The target is a CRM domain-containing protein from Eubacteriales, possibly a single domain of it: MNDASTRGLKGKHKRFLRAMGSGIDPIIQIGKGALAPNVIKQIDDALEARELIKIRVLNNCAEEIDRIAERVASATDAHLIQLIGHVILLYRPSKTKPQIELPN

The starting binder is a nanobody, numbered sequentially along its chain: QVQLVESGGGLVQAGGSLRLSCAASRSTFIILLMGWYRQAPGKQRELVADIYSDGFTKYADSVKGRFTIARDNAKNTAYLQMNSLKPEDTAVYYCNAIYQGSGVEELWGQGTQVTVSS

All structures and effects on binding described here come from computational prediction, and none from laboratory measurement.

The first variant makes three replacements in the binder: L33A in CDR1, K58A in CDR2 and V104L in CDR3. L33 rests against the target's R15 and A19, K58 lies near the target's R18, and V104 touches its F16 and M20. The variant is predicted to leave the binder better able to bind, and it becomes the baseline. A33 only grazes A19, A58 loses touch with the target, and L104 extends to the target's P103. The binder's I98 now also meets R15, and its E106 meets F16. Relief of lysine-arginine repulsion and the longer reach of leucine may both help, though their shares are unknown.

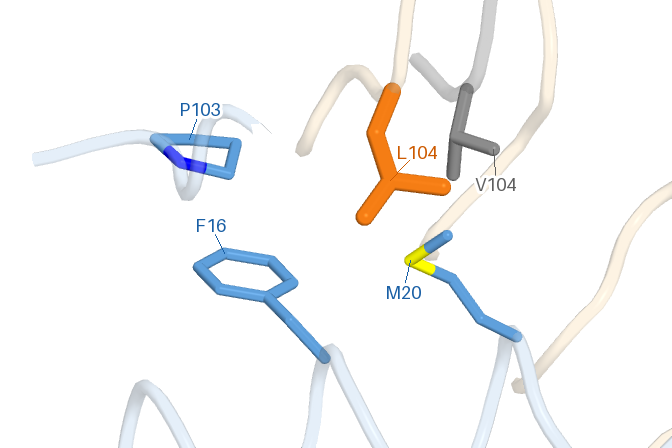
V104L beside the target's F16, M20 and P103, with the old side chain gray, the new one orange and target residues blue. Throughout, dashed lines are the polar contacts of just the one model drawn; the text follows the consensus of the predictions, so the two can differ.

The next variant combines D50K and F56L in CDR2 with I98R in CDR3. D50 forms a salt bridge with the target's R15, F56 lies against its R18 and I84, and I98 covers its R15, F16 and A19. Introduced into the baseline, these replacements produce a large predicted loss in binding and are dropped. The model cannot place the binder reliably. Two new positive charges near R15 are a plausible cause, as is the loss of nonpolar contact.

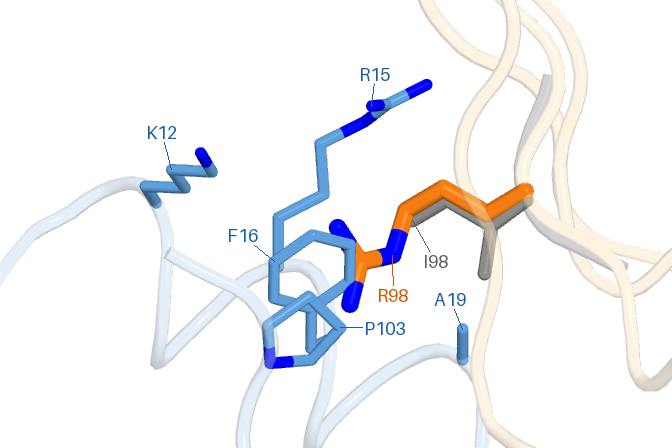
I98R, laid onto the earlier design's pose, with the target's K12, R15, F16, A19 and P103.

F56H and I98Q revisit two of those positions, the ring beside the target's R18 and I84 and the isoleucine on its R15, F16 and A19. Following these replacements, the target is expected to be bound far worse than by the baseline, which stays. No dependable binding arrangement emerges. Both new side chains are more polar, and may be poor partners for the target's I84 and F16.

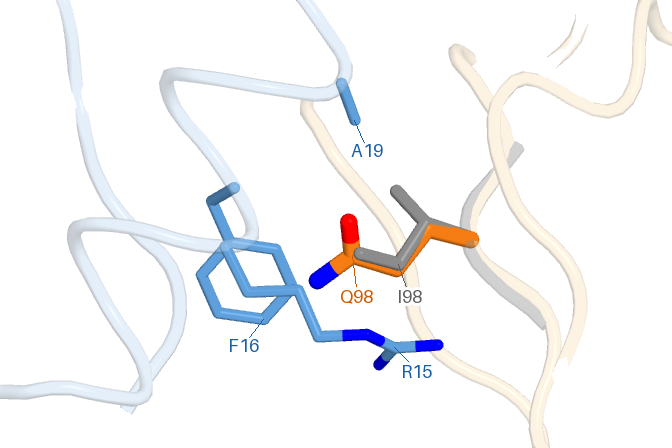
I98Q, laid onto the earlier design's pose, with the target's R15, F16 and A19.

Another variant pairs L32V in CDR1 with F56M. L32 touches the target's A19, while F56 spans R18 and the strand residue I84. In the prediction, the pair appears to compromise binding severely and is set aside. The binder's position becomes uncertain. Both replacements stay hydrophobic, which suggests that shape matters too: valine is shorter than leucine, and methionine has no flat ring.

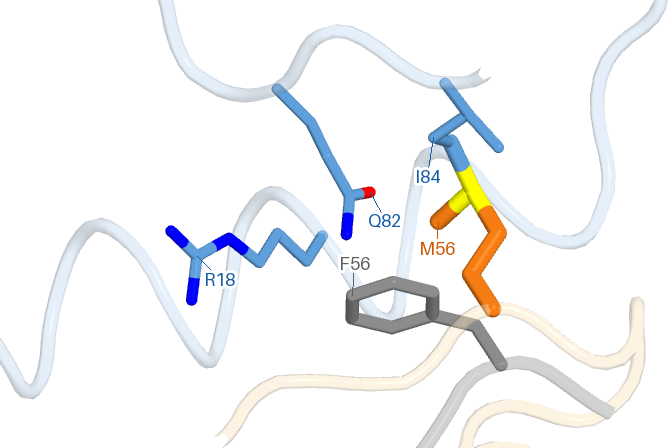
F56M with the target's R18, Q82 and I84.

S53Y replaces a CDR2 serine that hydrogen-bonds to the target's S22. The S53Y variant is predicted to leave the binder better able to bind, and is adopted as the baseline. Y53 lies against S22 in place of the hydrogen bond. A broad ring covering this part of the target helix is probably worth more than a small polar contact that water could equally supply.

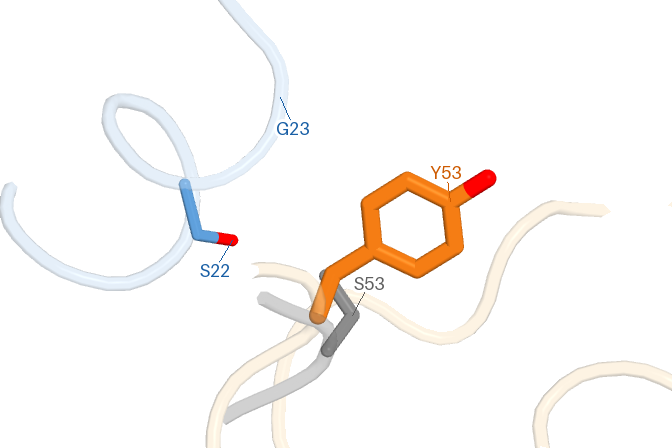
S53Y with the target's S22 and G23.

L104V restores the original valine where the leucine touches the target's F16, M20 and P103. Introduced into the baseline, it produces essentially no net change in modelled binding, so leucine stays. V104 keeps F16 and M20 but falls short of P103, and the binder's E106 loses its contact with F16. Those extra contacts seem to count for little here, hinting that the first variant owes more to L33A or K58A.

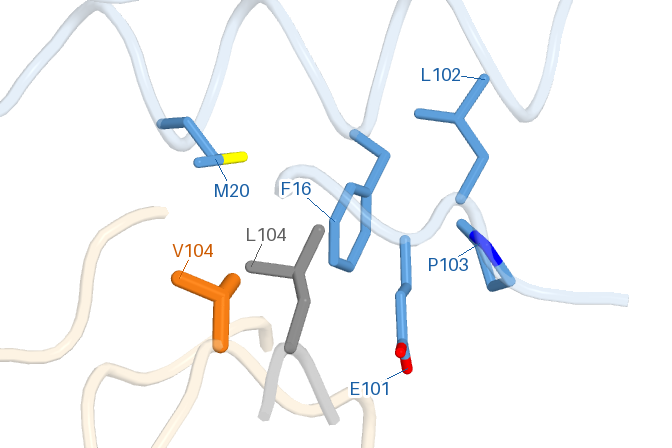
L104V with the target's F16, M20, E101, L102 and P103.

Y53D, I98L and L104I come as a set. Y53 leans on the target's S22, I98 on its R15, F16 and A19, and L104 on its F16, M20 and P103. With these replacements, the target is expected to be bound much more weakly, and the baseline is kept. The complex has no well-defined structure. Exchanging a ring for a short charged group is the largest chemical change, but leucine and isoleucine branch differently, so the two subtler swaps cannot be cleared.

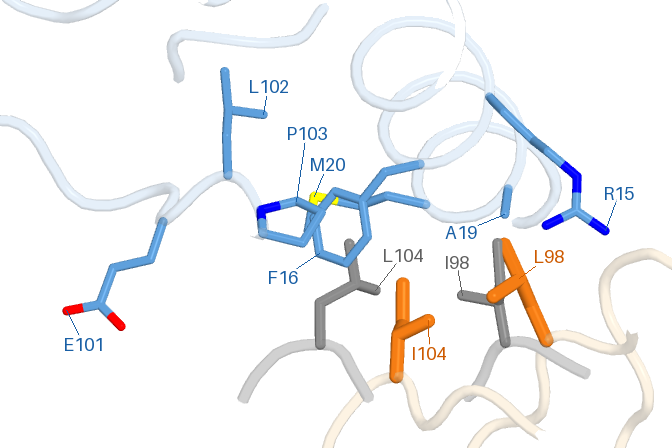
L104I and I98L with the target's R15, F16, A19, M20, E101, L102 and P103.

S102G trims a CDR3 serine that has no persistent contact with the target. By computation, it appears to be neutral and is not carried forward. The glycine makes no lasting contact either, and the loop presumably tolerates the added flexibility.

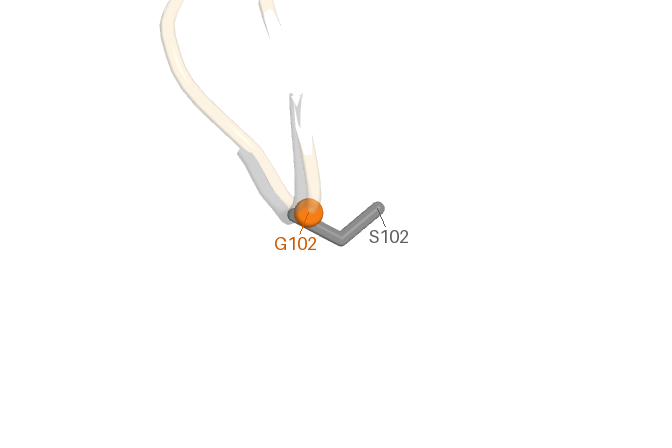
S102G, with no target residue close enough to be drawn.

Y53E and D54N alter neighbouring CDR2 residues that both touch the target's S22. This variant is predicted to leave the binder far less able to bind, and is discarded. The model finds no convincing placement. As with Y53D, an acid takes the place of the ring, which may remove useful surface, although losing the charge of the binder's D54 could also be responsible.

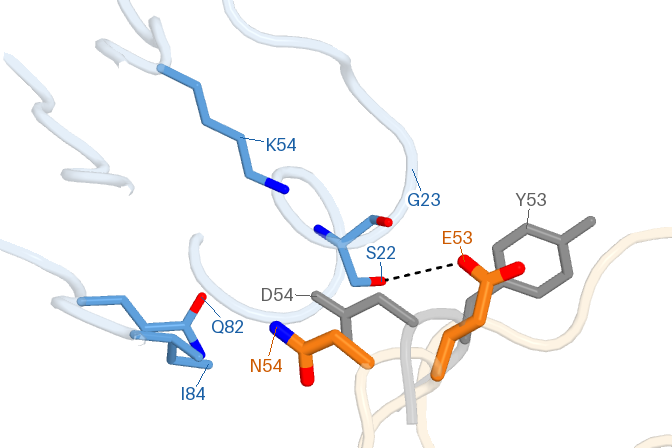
D54N and Y53E with the target's S22, G23, K54, Q82 and I84.

The next variant joins L32P to L104W. In the current baseline, L32 touches the target's A19 and makes a backbone hydrogen bond to its S22, while L104 meets F16, M20 and P103. Together the replacements produce a predicted loss in binding, and neither is kept. P32 retains A19 but not the hydrogen bond, and W104 retains F16 and M20 but not P103. Proline constrains the backbone and has no amide hydrogen to donate, which may explain the missing bond; the bulk of tryptophan may add to the cost.

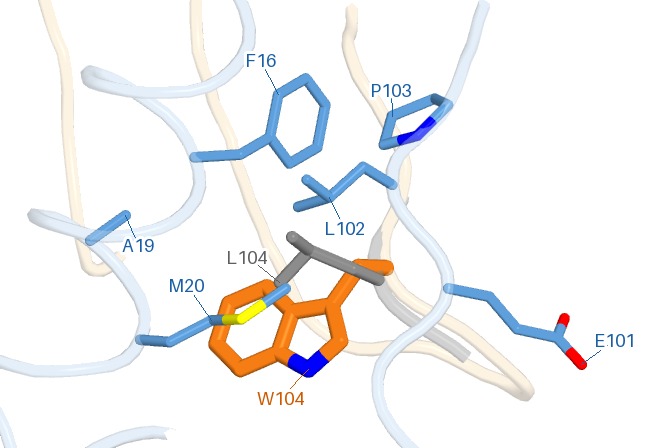
L104W with the target's F16, A19, M20, E101, L102 and P103.

D50L and F56S are combined with N96M in CDR3. D50 and N96 hold the target's R15 by a salt bridge and a hydrogen bond respectively, and F56 covers its R18 and I84. Following these replacements, the target is expected to be bound far worse than by the baseline, which is retained. The binder no longer docks in a trustworthy way. R15 would face nonpolar side chains in place of polar partners, and serine is probably too small to cover I84.

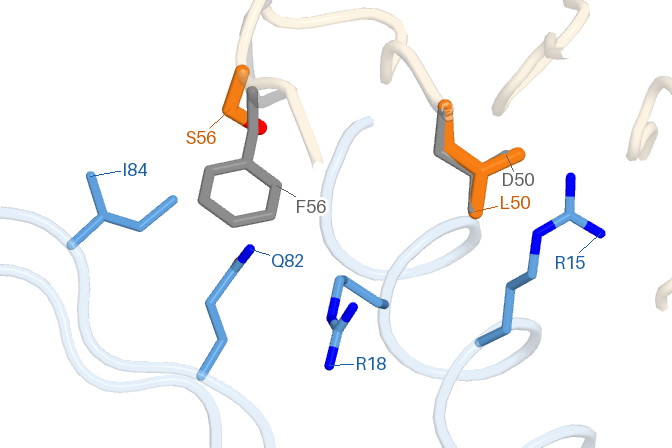
F56S and D50L, laid onto the earlier design's pose, with the target's R15, R18, Q82 and I84.

L32P returns with Y53F and F56R. L32 contacts the target's A19 and S22, Y53 its S22, and F56 its R18 and I84. In the model, the combination appears to compromise binding heavily and is rejected. Its orientation on the target is unresolved. Arginine at 56 would bring a like charge to R18, and proline has already featured in a predicted loss, so little can be concluded about the mild Y53F.

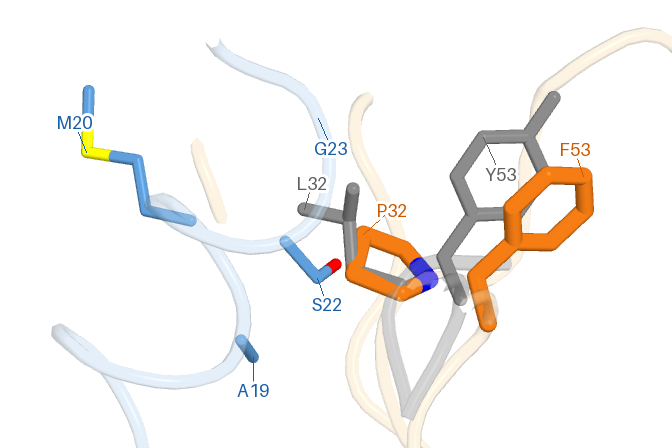
L32P and Y53F with the target's A19, M20, S22 and G23.

L32F alone enlarges the residue that touches the target's A19 and bonds through its backbone to S22. The L32F variant is predicted to leave the binder much less able to bind, so leucine remains. F32 still meets A19, but the hydrogen bond is gone and the binder's L104 loses the target's P103. The rigid ring may fit poorly against the helix and shift the binder as a whole.

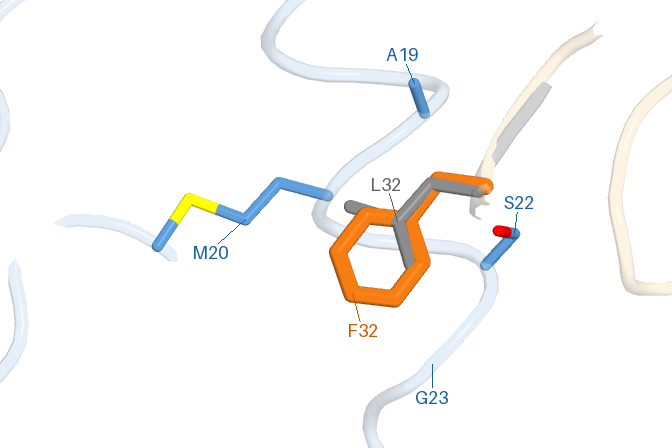
L32F with the target's A19, M20, S22 and G23.

I30T in CDR1 accompanies E106G in CDR3. I30 has no regular target contact, whereas E106 forms a salt bridge with the target's R15 and touches its F16. Introduced into the baseline, the pair produces a predicted gain in binding, and this variant becomes the new baseline. Neither T30 nor G106 holds on to the target, but the binder's L104 gives up M20 and gains the target's K12 and H13. Glycine may let CDR3 settle differently while D50 still balances the charge of R15, though a contribution from T30 cannot be excluded.

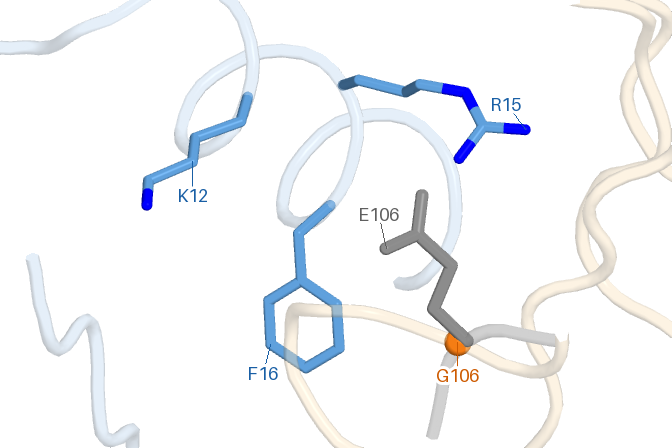
E106G with the target's K12, R15 and F16.

Y52H and D54G both fall in CDR2, where Y52 lies across the target's R18 and A19 and D54 touches its S22. After these replacements, the target is expected to be bound far worse, and the baseline stands. The prediction offers no reliable complex. The smaller histidine may cover the helix less well, while glycine removes a contact and could loosen the loop.

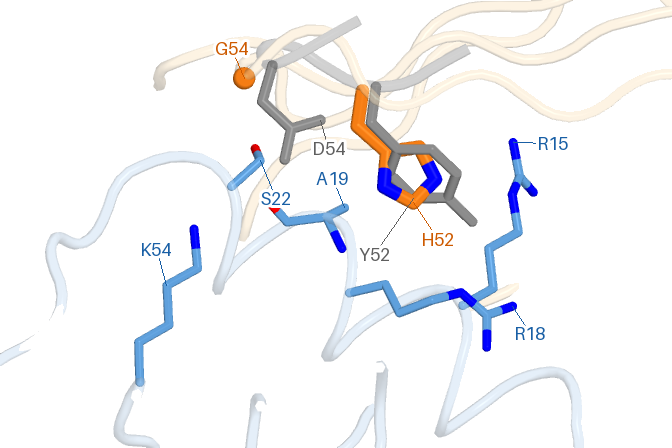
Y52H and D54G with the target's R15, R18, A19, S22 and K54.

L32F is next paired with Y53M. L32 contacts the target's A19 and hydrogen-bonds to its S22, which Y53 also touches. According to the model, the pair appears to compromise binding and is not adopted. F32 keeps A19 without the hydrogen bond, while M53 reaches both S22 and G23. The added contact does not seem to make up for the disturbance at position 32.

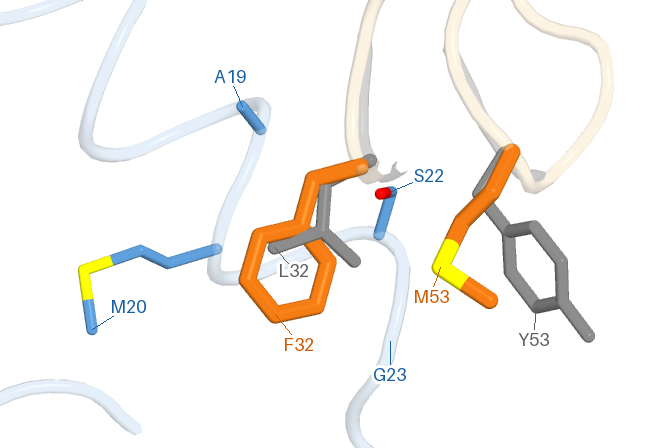
L32F and Y53M with the target's A19, M20, S22 and G23.

L32F is then tried by itself on this baseline, again replacing the leucine at the target's A19 and S22. The variant is predicted to leave the binder far less able to bind, and is dropped. This time the binder cannot be positioned with any certainty. The milder loss alongside Y53M suggests that a flexible methionine partly accommodates the ring, though the contacts do not show how.

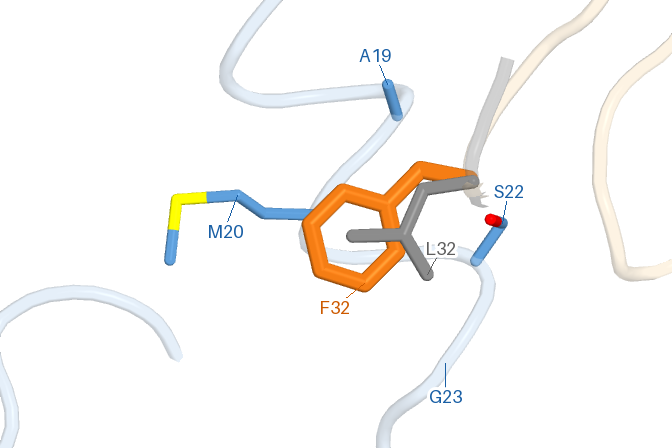
L32F with the target's A19, M20, S22 and G23.

I98N puts an amide in place of the CDR3 isoleucine covering the target's R15, F16 and A19. Introduced into the baseline, it produces a large predicted loss in binding, and isoleucine stays. No credible binding mode remains. This isolated replacement suggests that the patch needs a well-fitted hydrophobic partner, consistent with the losses in variants carrying arginine, glutamine or even leucine here.

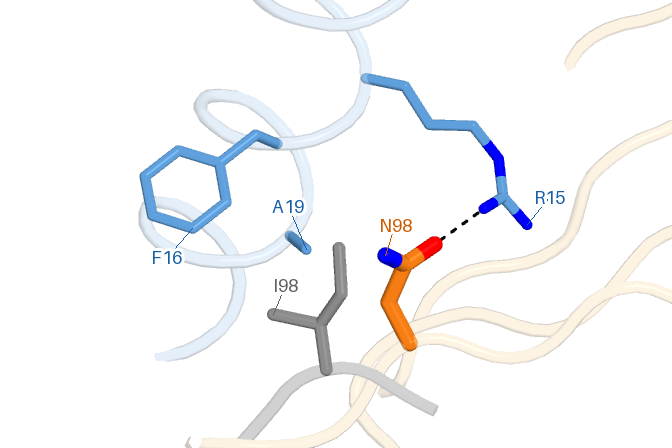
I98N with the target's R15, F16 and A19.

The best design overall carries I30T, L33A, S53Y, K58A, V104L and E106G: QVQLVESGGGLVQAGGSLRLSCAASRSTFTILAMGWYRQAPGKQRELVADIYYDGFTAYADSVKGRFTIARDNAKNTAYLQMNSLKPEDTAVYYCNAIYQGSGLEGLWGQGTQVTVSS

It is predicted to bind far better than the starting nanobody, with a confidently modelled interface that includes a salt bridge from the binder's E105 to the target's K12.

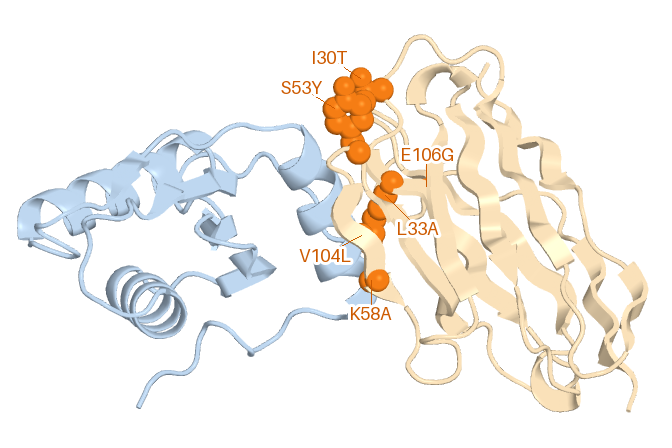
The whole final complex, with the target pale blue, the binder pale orange and side chains that differ from the start as orange spheres.

The predictions favor a binder that covers the target's helical surface from K12 to S22. On its F16 and A19, they favor isoleucine at binder position 98 and leucine at 32, with the latter's backbone bonded to S22. Around the target's R15, the preferred design keeps an acid at 50, a hydrogen-bonding amide at 96 and the framework ring of Y37; the second acid at 106 seems dispensable. Aromatic side chains at 52 and 56 cover R18 and the adjoining A19 and I84, while tyrosine at 53 is favored over serine against S22, next to the retained D54. Position 104 suits a moderate aliphatic side chain, with valine and leucine about equal where compared.

The predictions argue most directly against phenylalanine at 32 and a polar residue at 98. They also discourage proline at 32, acids at 53, replacing the rings at 52 and 56, and positive charge near the target's R15 or R18, although these cautions rest on variants with several replacements.